Editing a nanobody against a metallopeptidase family protein

The surface this nanobody covered, on a metallopeptidase family protein from the Terrabacteria group, consisted mainly of a helical stretch and a neighbouring strand. Acidic side chains clustered at one end, arginines followed further along, and hydrophobic residues lay between helix and strand.

Target sequence: MIDVSDDDFEELVDRGLRLIPRQLLDALDNVAIVVEDHNDEDPSILGLYHGVALTERSVEWPTFLPDKISIYKDALCRYCSTHDQLVEEVAVTVVHEIGHHFGIDDARLHELGWG

Starting nanobody: EVQLVESGGGLVQPGGSLRLSCAASGFTISDYVVSWVRQAPGKGLEWIGRITFGVLVSYNPSLKSLVTISRDNSKNTLYLQMNSLRAEDTATYYCARADDPDLFVYGGSLDGLAYWGQGTTVTVSS

Co-folded model of the target and the binder:
């Protein structure tokens, strides 16, 4: 468990995202990563992919809202023991959500520079 | 040449919605931190939110329920969707890019925002 300010947590998240190959991040379209405090339904999960467009579409909105990957601060801080572990776990969590949701296997992730 | 051009401003009634655009040229939005900032008449600059590397979105907590940041890669354009607008949301809205792709921008900091658009004006009036 680690205790970090919100500003320090944002810096650790930024460092974590810099570990992900840019080719993998560039392959995402209309997906946003957002930091949340916790998931109300399961506070132990580290991240979750959301299809935001299904519940927020209307004929009055000319563009689709982005899908969202939530990163959960409280769960990550409980799970990790050091700042360096948290940086790595952010990257692992994001790549896991991308791979699981989009059906990208380990071989394909390796081709994009992950692994 | 790096340029940012905001558009989509105008007059809207309270409770209304508006989408602003920030068209970028001379750079790829996903390579940088790009922020939305506003300035109400007679006030200082207020950070709204930013997108980092085209994926990480952070919002001013006081505005988070009113705004959504998104992008269109094919148009190299950033968007600010605003809902439930109030008279206090009357302002000139700017997009601004960080100078250095390696520079970390945290919280509501405006430090390091080197390239600014001309702004687009939103007026919320009954």
């Amino acid at each position: 468990m680690i205790d970090v300010s919100d500003d320090d947590f944002e810096e650790l998240v930024d460092r974590g995202l810099r570990l992900i190959p840019r080719q993998l991040l560039d392959a995402l379209d209309n997906v946003a990563i957002v930091v949340e405090d916790h998931n109300d339904e399961d506070p132990s999960i580290l991240g979750l992919y959301h299809g935001v467009a299904l519940t927020e579409r209307s004929v009055e909105w000319p563009t689709f809202l982005p899908d969202k990957i939530s990163i959960y601060k409280d769960a990550l801080c409980r799970y990790c023991s050091t700042h360096d572990q948290l940086v790595e776990e952010v990257a692992v969590t994001v790549v896991h959500e991308i791979g699981h949701h989009f059906g990208i296997d380990d071989a394909r992730l390796h081709e994009l520079g992950w692994g | 040449e790096v340029q940012l051009v905001e558009s989509g401003g105008g007059l809207v009634q309270p409770g209304g919605s508006l989408r602003l655009s920030c068209a970028a040229s001379g750079f790829t939005i996903s390579d940088y931190v790009v922020s939305w900032v506003r300035q109400a008449p007679g006030k200082g600059l207020e950070w709204i939110g930013r997108i980092t590397f085209g994926v990480l979105v952070s919002y001013n907590p006081s505005l988070k329920s009113l705004v959504t940041i998104s992008r269109d890669n094919s148009k190299n354009t950033l968007y600010l969707q605003m809902n439930s607008l109030r008279a206090e949301d009357t302002a000139t809205y700017y997009c601004a890019r960080a100078d250095d792709p390696d520079l970390f921008v945290y919280g509501g900091s405006l430090d390091g925002l080197a390239y600014w658009g001309q702004g687009t004006t939103v007026t919320v009036s009954s």

Every structure and outcome here was predicted by a model, and none was tested experimentally. Residues are numbered sequentially along each chain, without an antibody scheme.

The first mutant combined V57Y and S58R in the binder's CDR2. Val57 had formed a backbone hydrogen bond with the target's strand at Ile33, and Ser58 had grazed target Glu10. In predicted binding, the mutant fell far below the starting design. The model could not place it confidently on the target. Two larger side chains may have disrupted the strand pairing, but neither could be blamed individually.

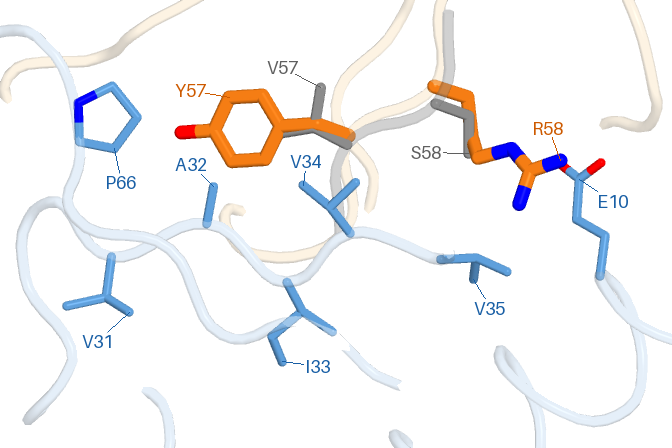
V57Y and S58R near target Glu10 and Ile33, with old side chains in gray, new ones in orange and target residues in blue. Dashes in these pictures mark polar contacts in a single prediction; the text follows the consensus of the predictions, so the two can differ.

D102N changed a CDR3 aspartate that had formed a salt bridge with target Arg18. With this edit made, recognition of the target was expected to continue about as before, and the starting design stayed. Asn102 only brushed Arg18, while binder Val55 and Val57 gained contacts with target Leu25 and Ala32, respectively, perhaps offsetting the loss.

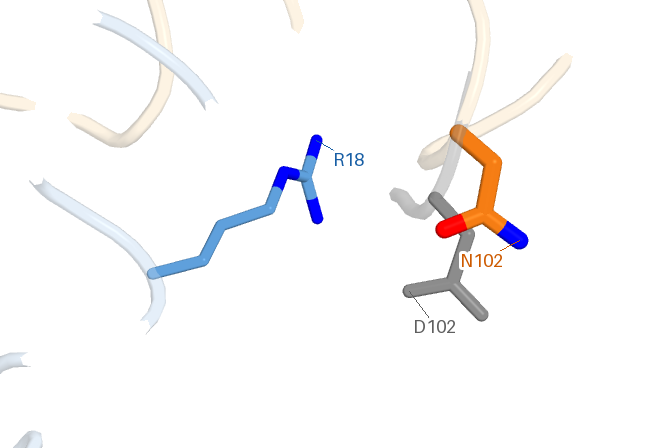
D102N beside target Arg18.

L103H and Y106W came together in CDR3, where Leu103 had lightly touched target Arg18 and Tyr106 had rested on target Asp7. Given both edits, the model expected diminished binding. His103 made no lasting contact, while Trp106 spread across target Asp7, Glu10 and Glu11. The wider contact did not explain the decline, and either edit could have caused it.

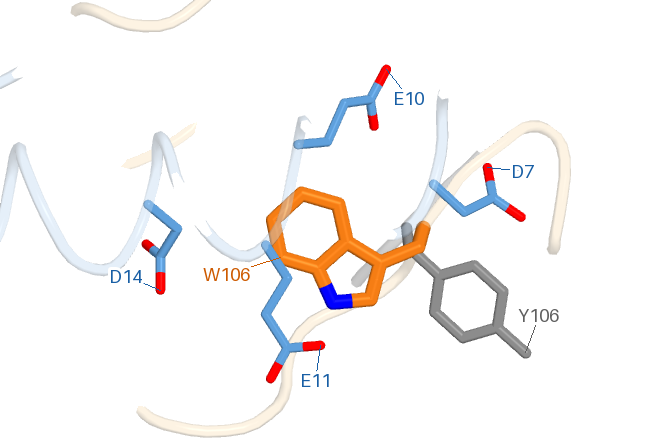
Y106W among target Asp7, Glu10, Glu11 and Asp14.

F104L replaced a CDR3 ring that had lain along the target helix at Glu10, Glu11 and Asp14. The mutant's predicted affinity seemed about the same as that of the starting design, which was retained. Leu104 kept only the Asp14 contact, and binder Gly107 lost its backbone hydrogen bond to Glu10. Binder Phe53 also reached Asp14, possibly compensating.

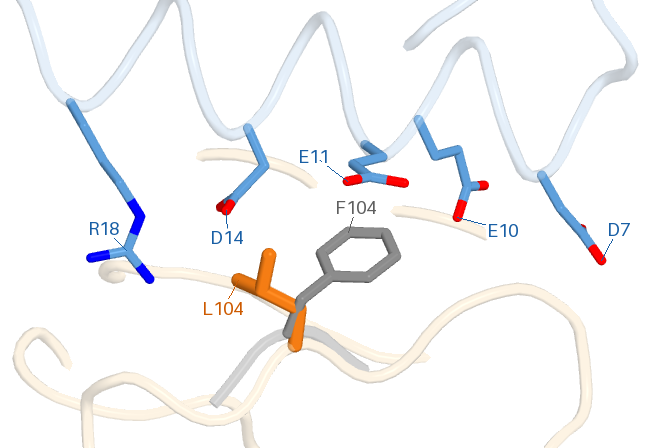
F104L against target Glu10, Glu11 and Asp14.

L56I altered a CDR2 leucine nestled among the target's Val13, Leu17 and Ile33. The edit was a predicted loss for binding. Of those partners Ile56 retained only Leu17, although binder Val55 picked up target Leu25. Isoleucine branches closer to the backbone than leucine, and that shape probably fitted this hydrophobic patch less well.

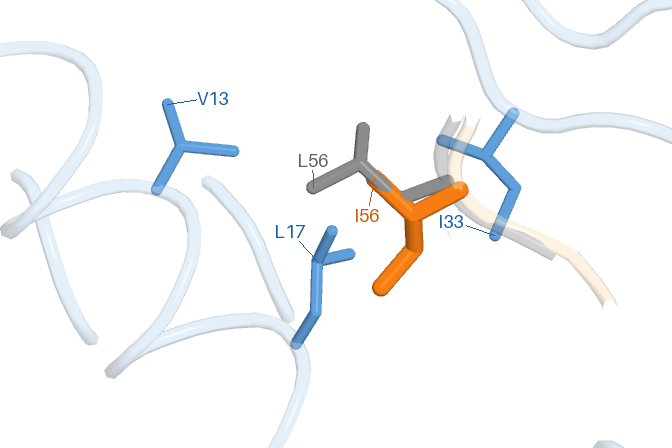
L56I among target Val13, Leu17 and Ile33.

Y106M exchanged the CDR3 tyrosine lying against target Asp7 for a flexible methionine. With the binder carrying it, the modelled complex was about as stable as before, and the edit was not kept. Met106 also leaned on Asp7, suggesting that this contact did not require an aromatic ring.

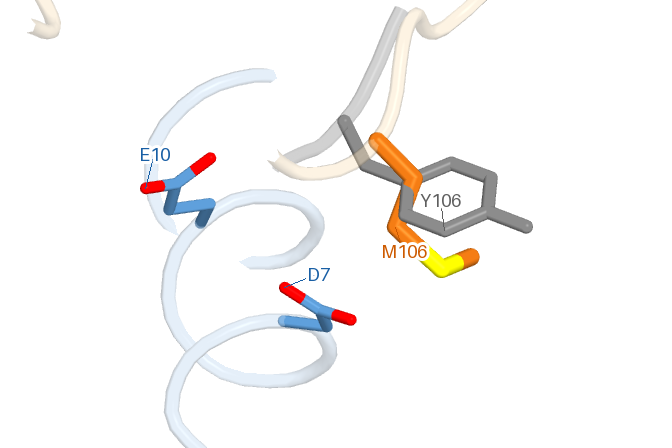
Y106M near target Asp7 and Glu10.

P101S removed a CDR3 proline whose backbone had hydrogen bonded to target Arg18. This mutant underperformed the starting design in the predictions. Ser101 lost that bond and was left at the fringe of Arg18. Proline restricts the backbone, so it may have held the loop in a shape suited to the bond.

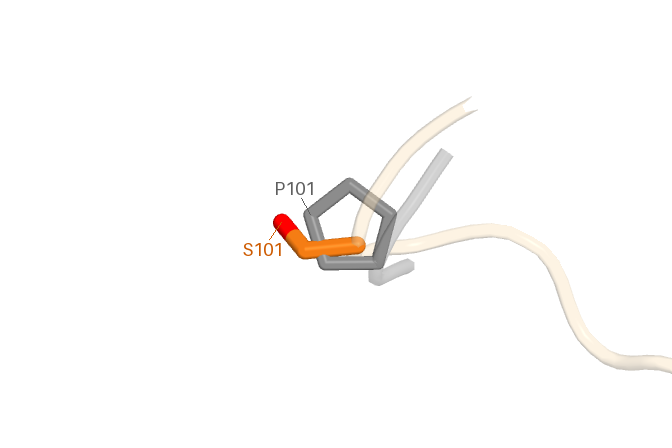
P101S in the binder, with no target residue near enough to be drawn.

Y106R put arginine in place of the CDR3 tyrosine that had touched target Asp7. Once the edit was made, predicted recognition improved, and the mutant became the best design so far. Arg106 kept the Asp7 contact and added salt bridges to target Asp8 and Glu11. A positive charge likely suited this acidic end of the helix in a way that tyrosine and methionine could not. Elsewhere, binder Phe53 met target Leu17, and binder Ser58 gained a hydrogen bond to target Glu10 as binder Gly107 lost its own.

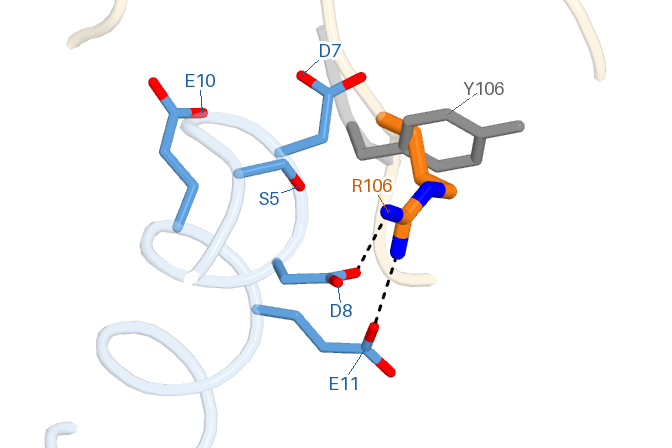
Y106R among target Asp7, Asp8, Glu10 and Glu11.

R106W then replaced that arginine, with its Asp7 contact and salt bridges to target Asp8 and Glu11. Given tryptophan here, the model expected greatly diminished binding. Trp106 rested only on Asp7, and binder Phe53 left target Leu17. A large neutral ring apparently could not stand in for the charge.

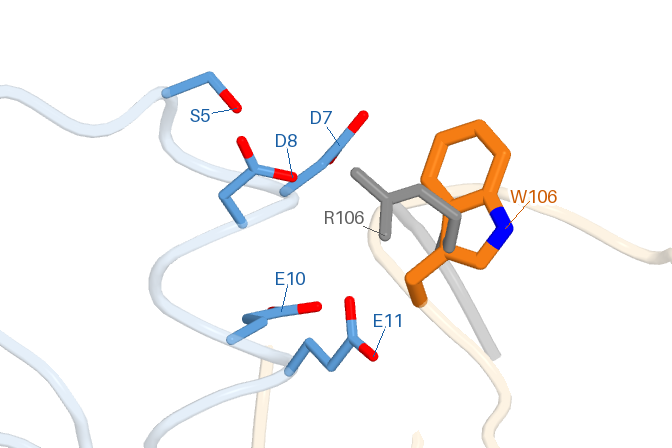
R106W beside target Asp7, Asp8 and Glu11.

L56A shortened the CDR2 leucine that had contacted target Val13, Leu17 and Ile33. Computed affinity appeared lower than for the best design so far. Ala56 scarcely reached Leu17 and Ile33, probably leaving the patch underfilled. Binder Arg106 also traded its salt bridges for one with target Asp7, and the hydrogen bond to target Glu10 passed from binder Ser58 back to Gly107.

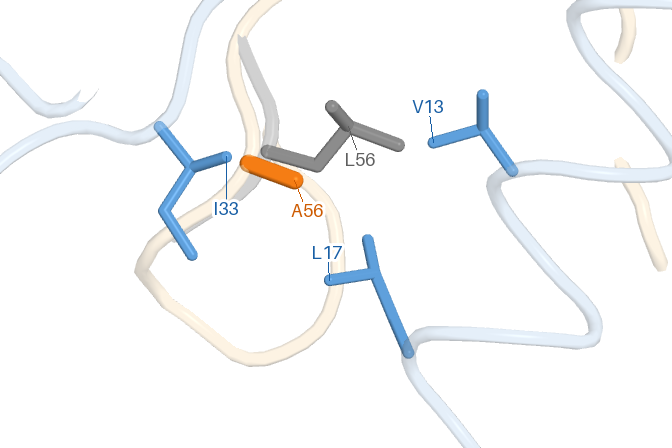
L56A facing target Val13, Leu17 and Ile33.

D102W swapped out the CDR3 aspartate that had paired with target Arg18. In the model, this was a loss for binding. Trp102 made a backbone hydrogen bond to Arg18 in place of the salt bridge, while binder Val55 gained target Leu28 and binder Phe53 lost target Leu17. Since neutral asparagine had been tolerated earlier, bulk was a likelier cause than the missing charge alone.

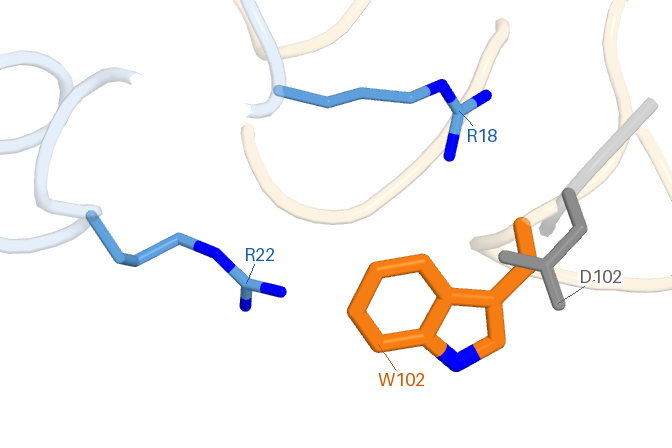
D102W near target Arg18 and Arg22.

V55G removed the side chain of a CDR2 valine that had both pressed against target Ile33 and shared a backbone hydrogen bond with it. With glycine there, the complex was predicted to be more stable, and the edit was carried forward with Y106R. The backbone bond survived. Binder Phe53 and Leu56 left target Leu17 and gained target Leu25 and Glu10, respectively, while framework Arg71 lost a hydrogen bond to the backbone of target Leu28. The loop may have settled more comfortably, though these contacts gave no clear explanation.

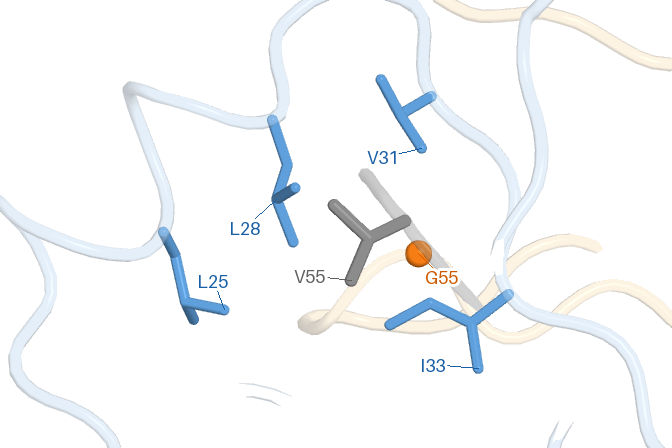
V55G near target Leu25, Leu28, Val31 and Ile33.

D31T in CDR1 was paired with L56Y in CDR2. Asp31 had formed a salt bridge with target Arg22, and Leu56 had touched target Glu10, Val13 and Ile33. The mutant's predicted standing was far below the best design so far. Thr31 had no persistent partner, Tyr56 added target Leu17 and Val35, and binder Arg106 stopped resting on target Asp7. Tyrosine may have crowded the patch, but the two edits were not separated here.

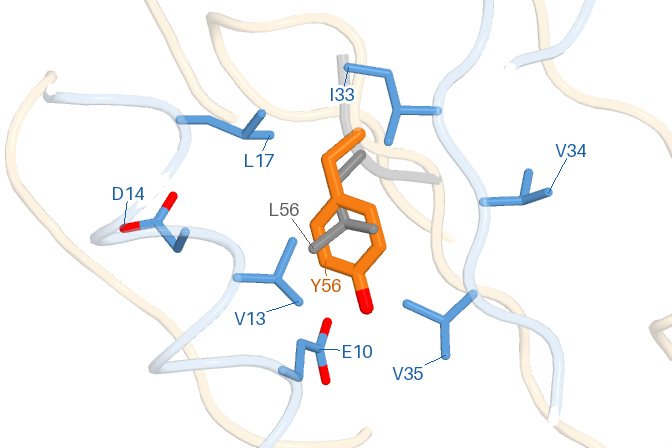
L56Y among target Glu10, Val13, Leu17, Ile33 and Val35.

G55W and G107A replaced two binder glycines. Gly55 in CDR2 had held the backbone bond to target Ile33, and Gly107 in CDR3 had skimmed target Glu10. With both edits made, recognition was expected to improve, and both joined the best design so far. Trp55 kept the backbone bond, lay against target Leu28, Asp29 and Ile33, and hydrogen bonded to the backbone of target Leu25. Ala107 only grazed target Asp7 and Glu10. Tryptophan's broad ring and hydrogen bond donor offered a plausible explanation, but the credit belonged to the pair.

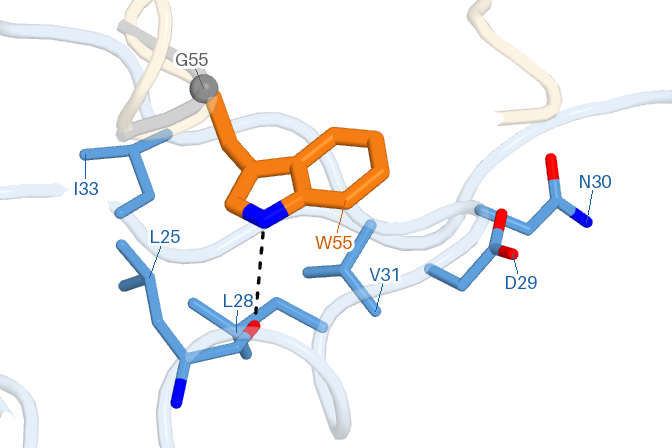
G55W beside target Leu25, Leu28, Asp29 and Ile33.

S58F and F104M changed a CDR2 serine that had hydrogen bonded to target Glu10 and the CDR3 ring covering target Glu10, Glu11 and Asp14. Given these edits, the model expected much weaker binding. It found no reliable arrangement of the complex, so there were no new contacts to read. Both mutants that enlarged Ser58 ended this way, hinting at limited room, although each carried a second edit.

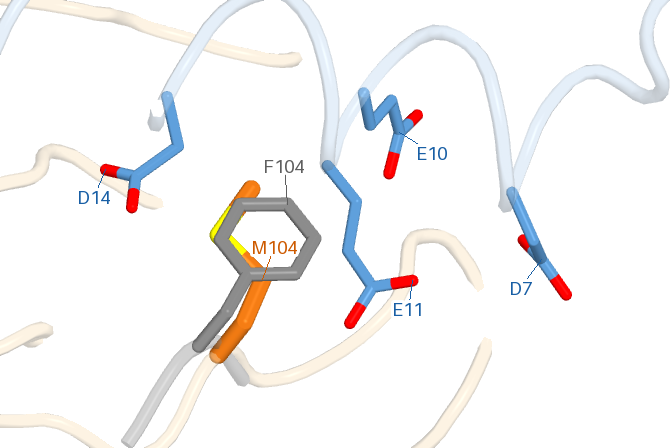
F104M near target Asp7, Glu10, Glu11 and Asp14.

F104K put lysine in place of that same ring over target Glu10, Glu11 and Asp14. Predicted affinity came out far lower than for the best design so far. Lys104 touched only Glu11, forming a salt bridge, while binder Arg106 lost its own bridge to that residue. Binder Asp102 also lost its bridge to target Arg18, though framework Lys64 gained one with target Glu36. The lysine may have competed with Arg106 while covering less of the helix.

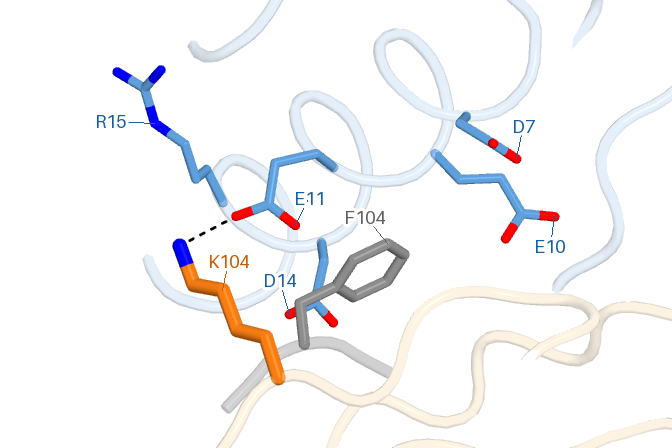
F104K against target Glu10, Glu11, Asp14 and Arg15.

G54W enlarged a CDR2 glycine that had made only glancing contact with target Leu17, Leu25 and Ile33. The edit was roughly neutral for predicted binding and was not kept. Trp54 pressed against all of these plus target Ile20, Leu28 and Ile98, and hydrogen bonded to the Leu17 backbone. Binder Leu56 gained target Asp14, but binder Pro101 lost its bond to target Arg18. The cost of accommodating the ring may have cancelled the extra packing.

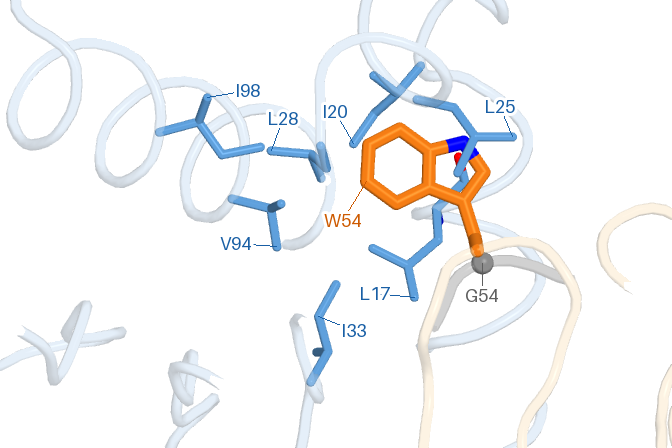
G54W among target Leu17, Ile20, Leu25, Leu28, Ile33 and Ile98.

D31I replaced the CDR1 aspartate that had paired with target Arg22. With isoleucine there, the modelled complex remained about as stable, and the edit was left out. Ile31 found no consistent contact, so the salt bridge seemed dispensable. That pointed, without proof, toward L56Y as the larger problem in the earlier mutant with D31T.

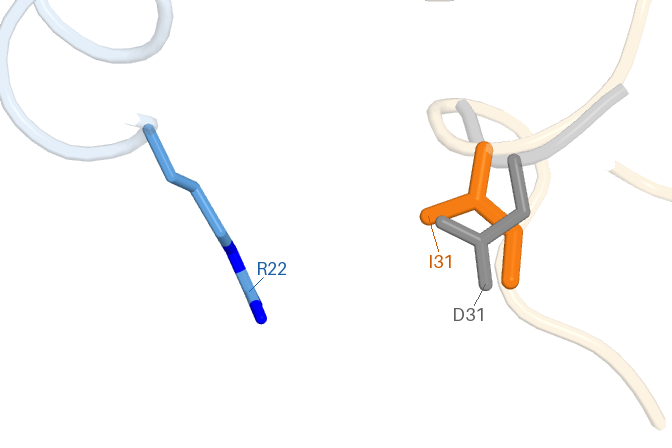
D31I beside target Arg22.

The best design overall differed from the start by V55W, Y106R and G107A. It was predicted to bind far better than the starting nanobody, and its interface was modelled with confidence.

Final nanobody: EVQLVESGGGLVQPGGSLRLSCAASGFTISDYVVSWVRQAPGKGLEWIGRITFGWLVSYNPSLKSLVTISRDNSKNTLYLQMNSLRAEDTATYYCARADDPDLFVRAGSLDGLAYWGQGTTVTVSS

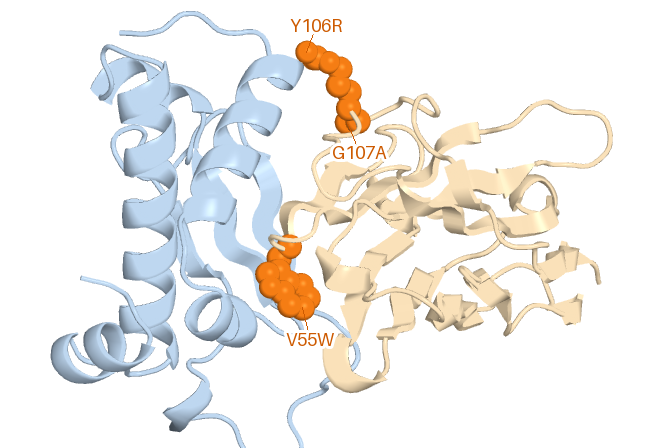
The whole final complex, with the target in pale blue, the binder in pale orange and the side chains that differ from the start as orange spheres.

Against this target, the predictions favored a binder whose CDR2 backbone paired with target Ile33 through positions 55 and 57, with leucine at 56 filling the patch by target Val13 and Ile33. Position 55 did better with glycine than valine, and better again with tryptophan when Ala107 accompanied it. In CDR3, they favored arginine at 106 facing target Asp8 and Glu11, proline at 101 beside target Arg18, and phenylalanine at 104, where hydrophobic leucine was also tolerated. Binder Arg50 and Ser58 supplied polar partners for target Glu10, whereas the salt bridges from binder Asp31 and Asp102 each appeared expendable.

The predictions argued against isoleucine or alanine at binder position 56, serine at 101, tryptophan at 102 or in place of Arg106, and lysine at 104 despite its acidic surroundings. Less certainly, because the evidence came from paired edits, they also disfavored bulkier side chains at positions 56 to 58, where the binder met the target's strand and helix.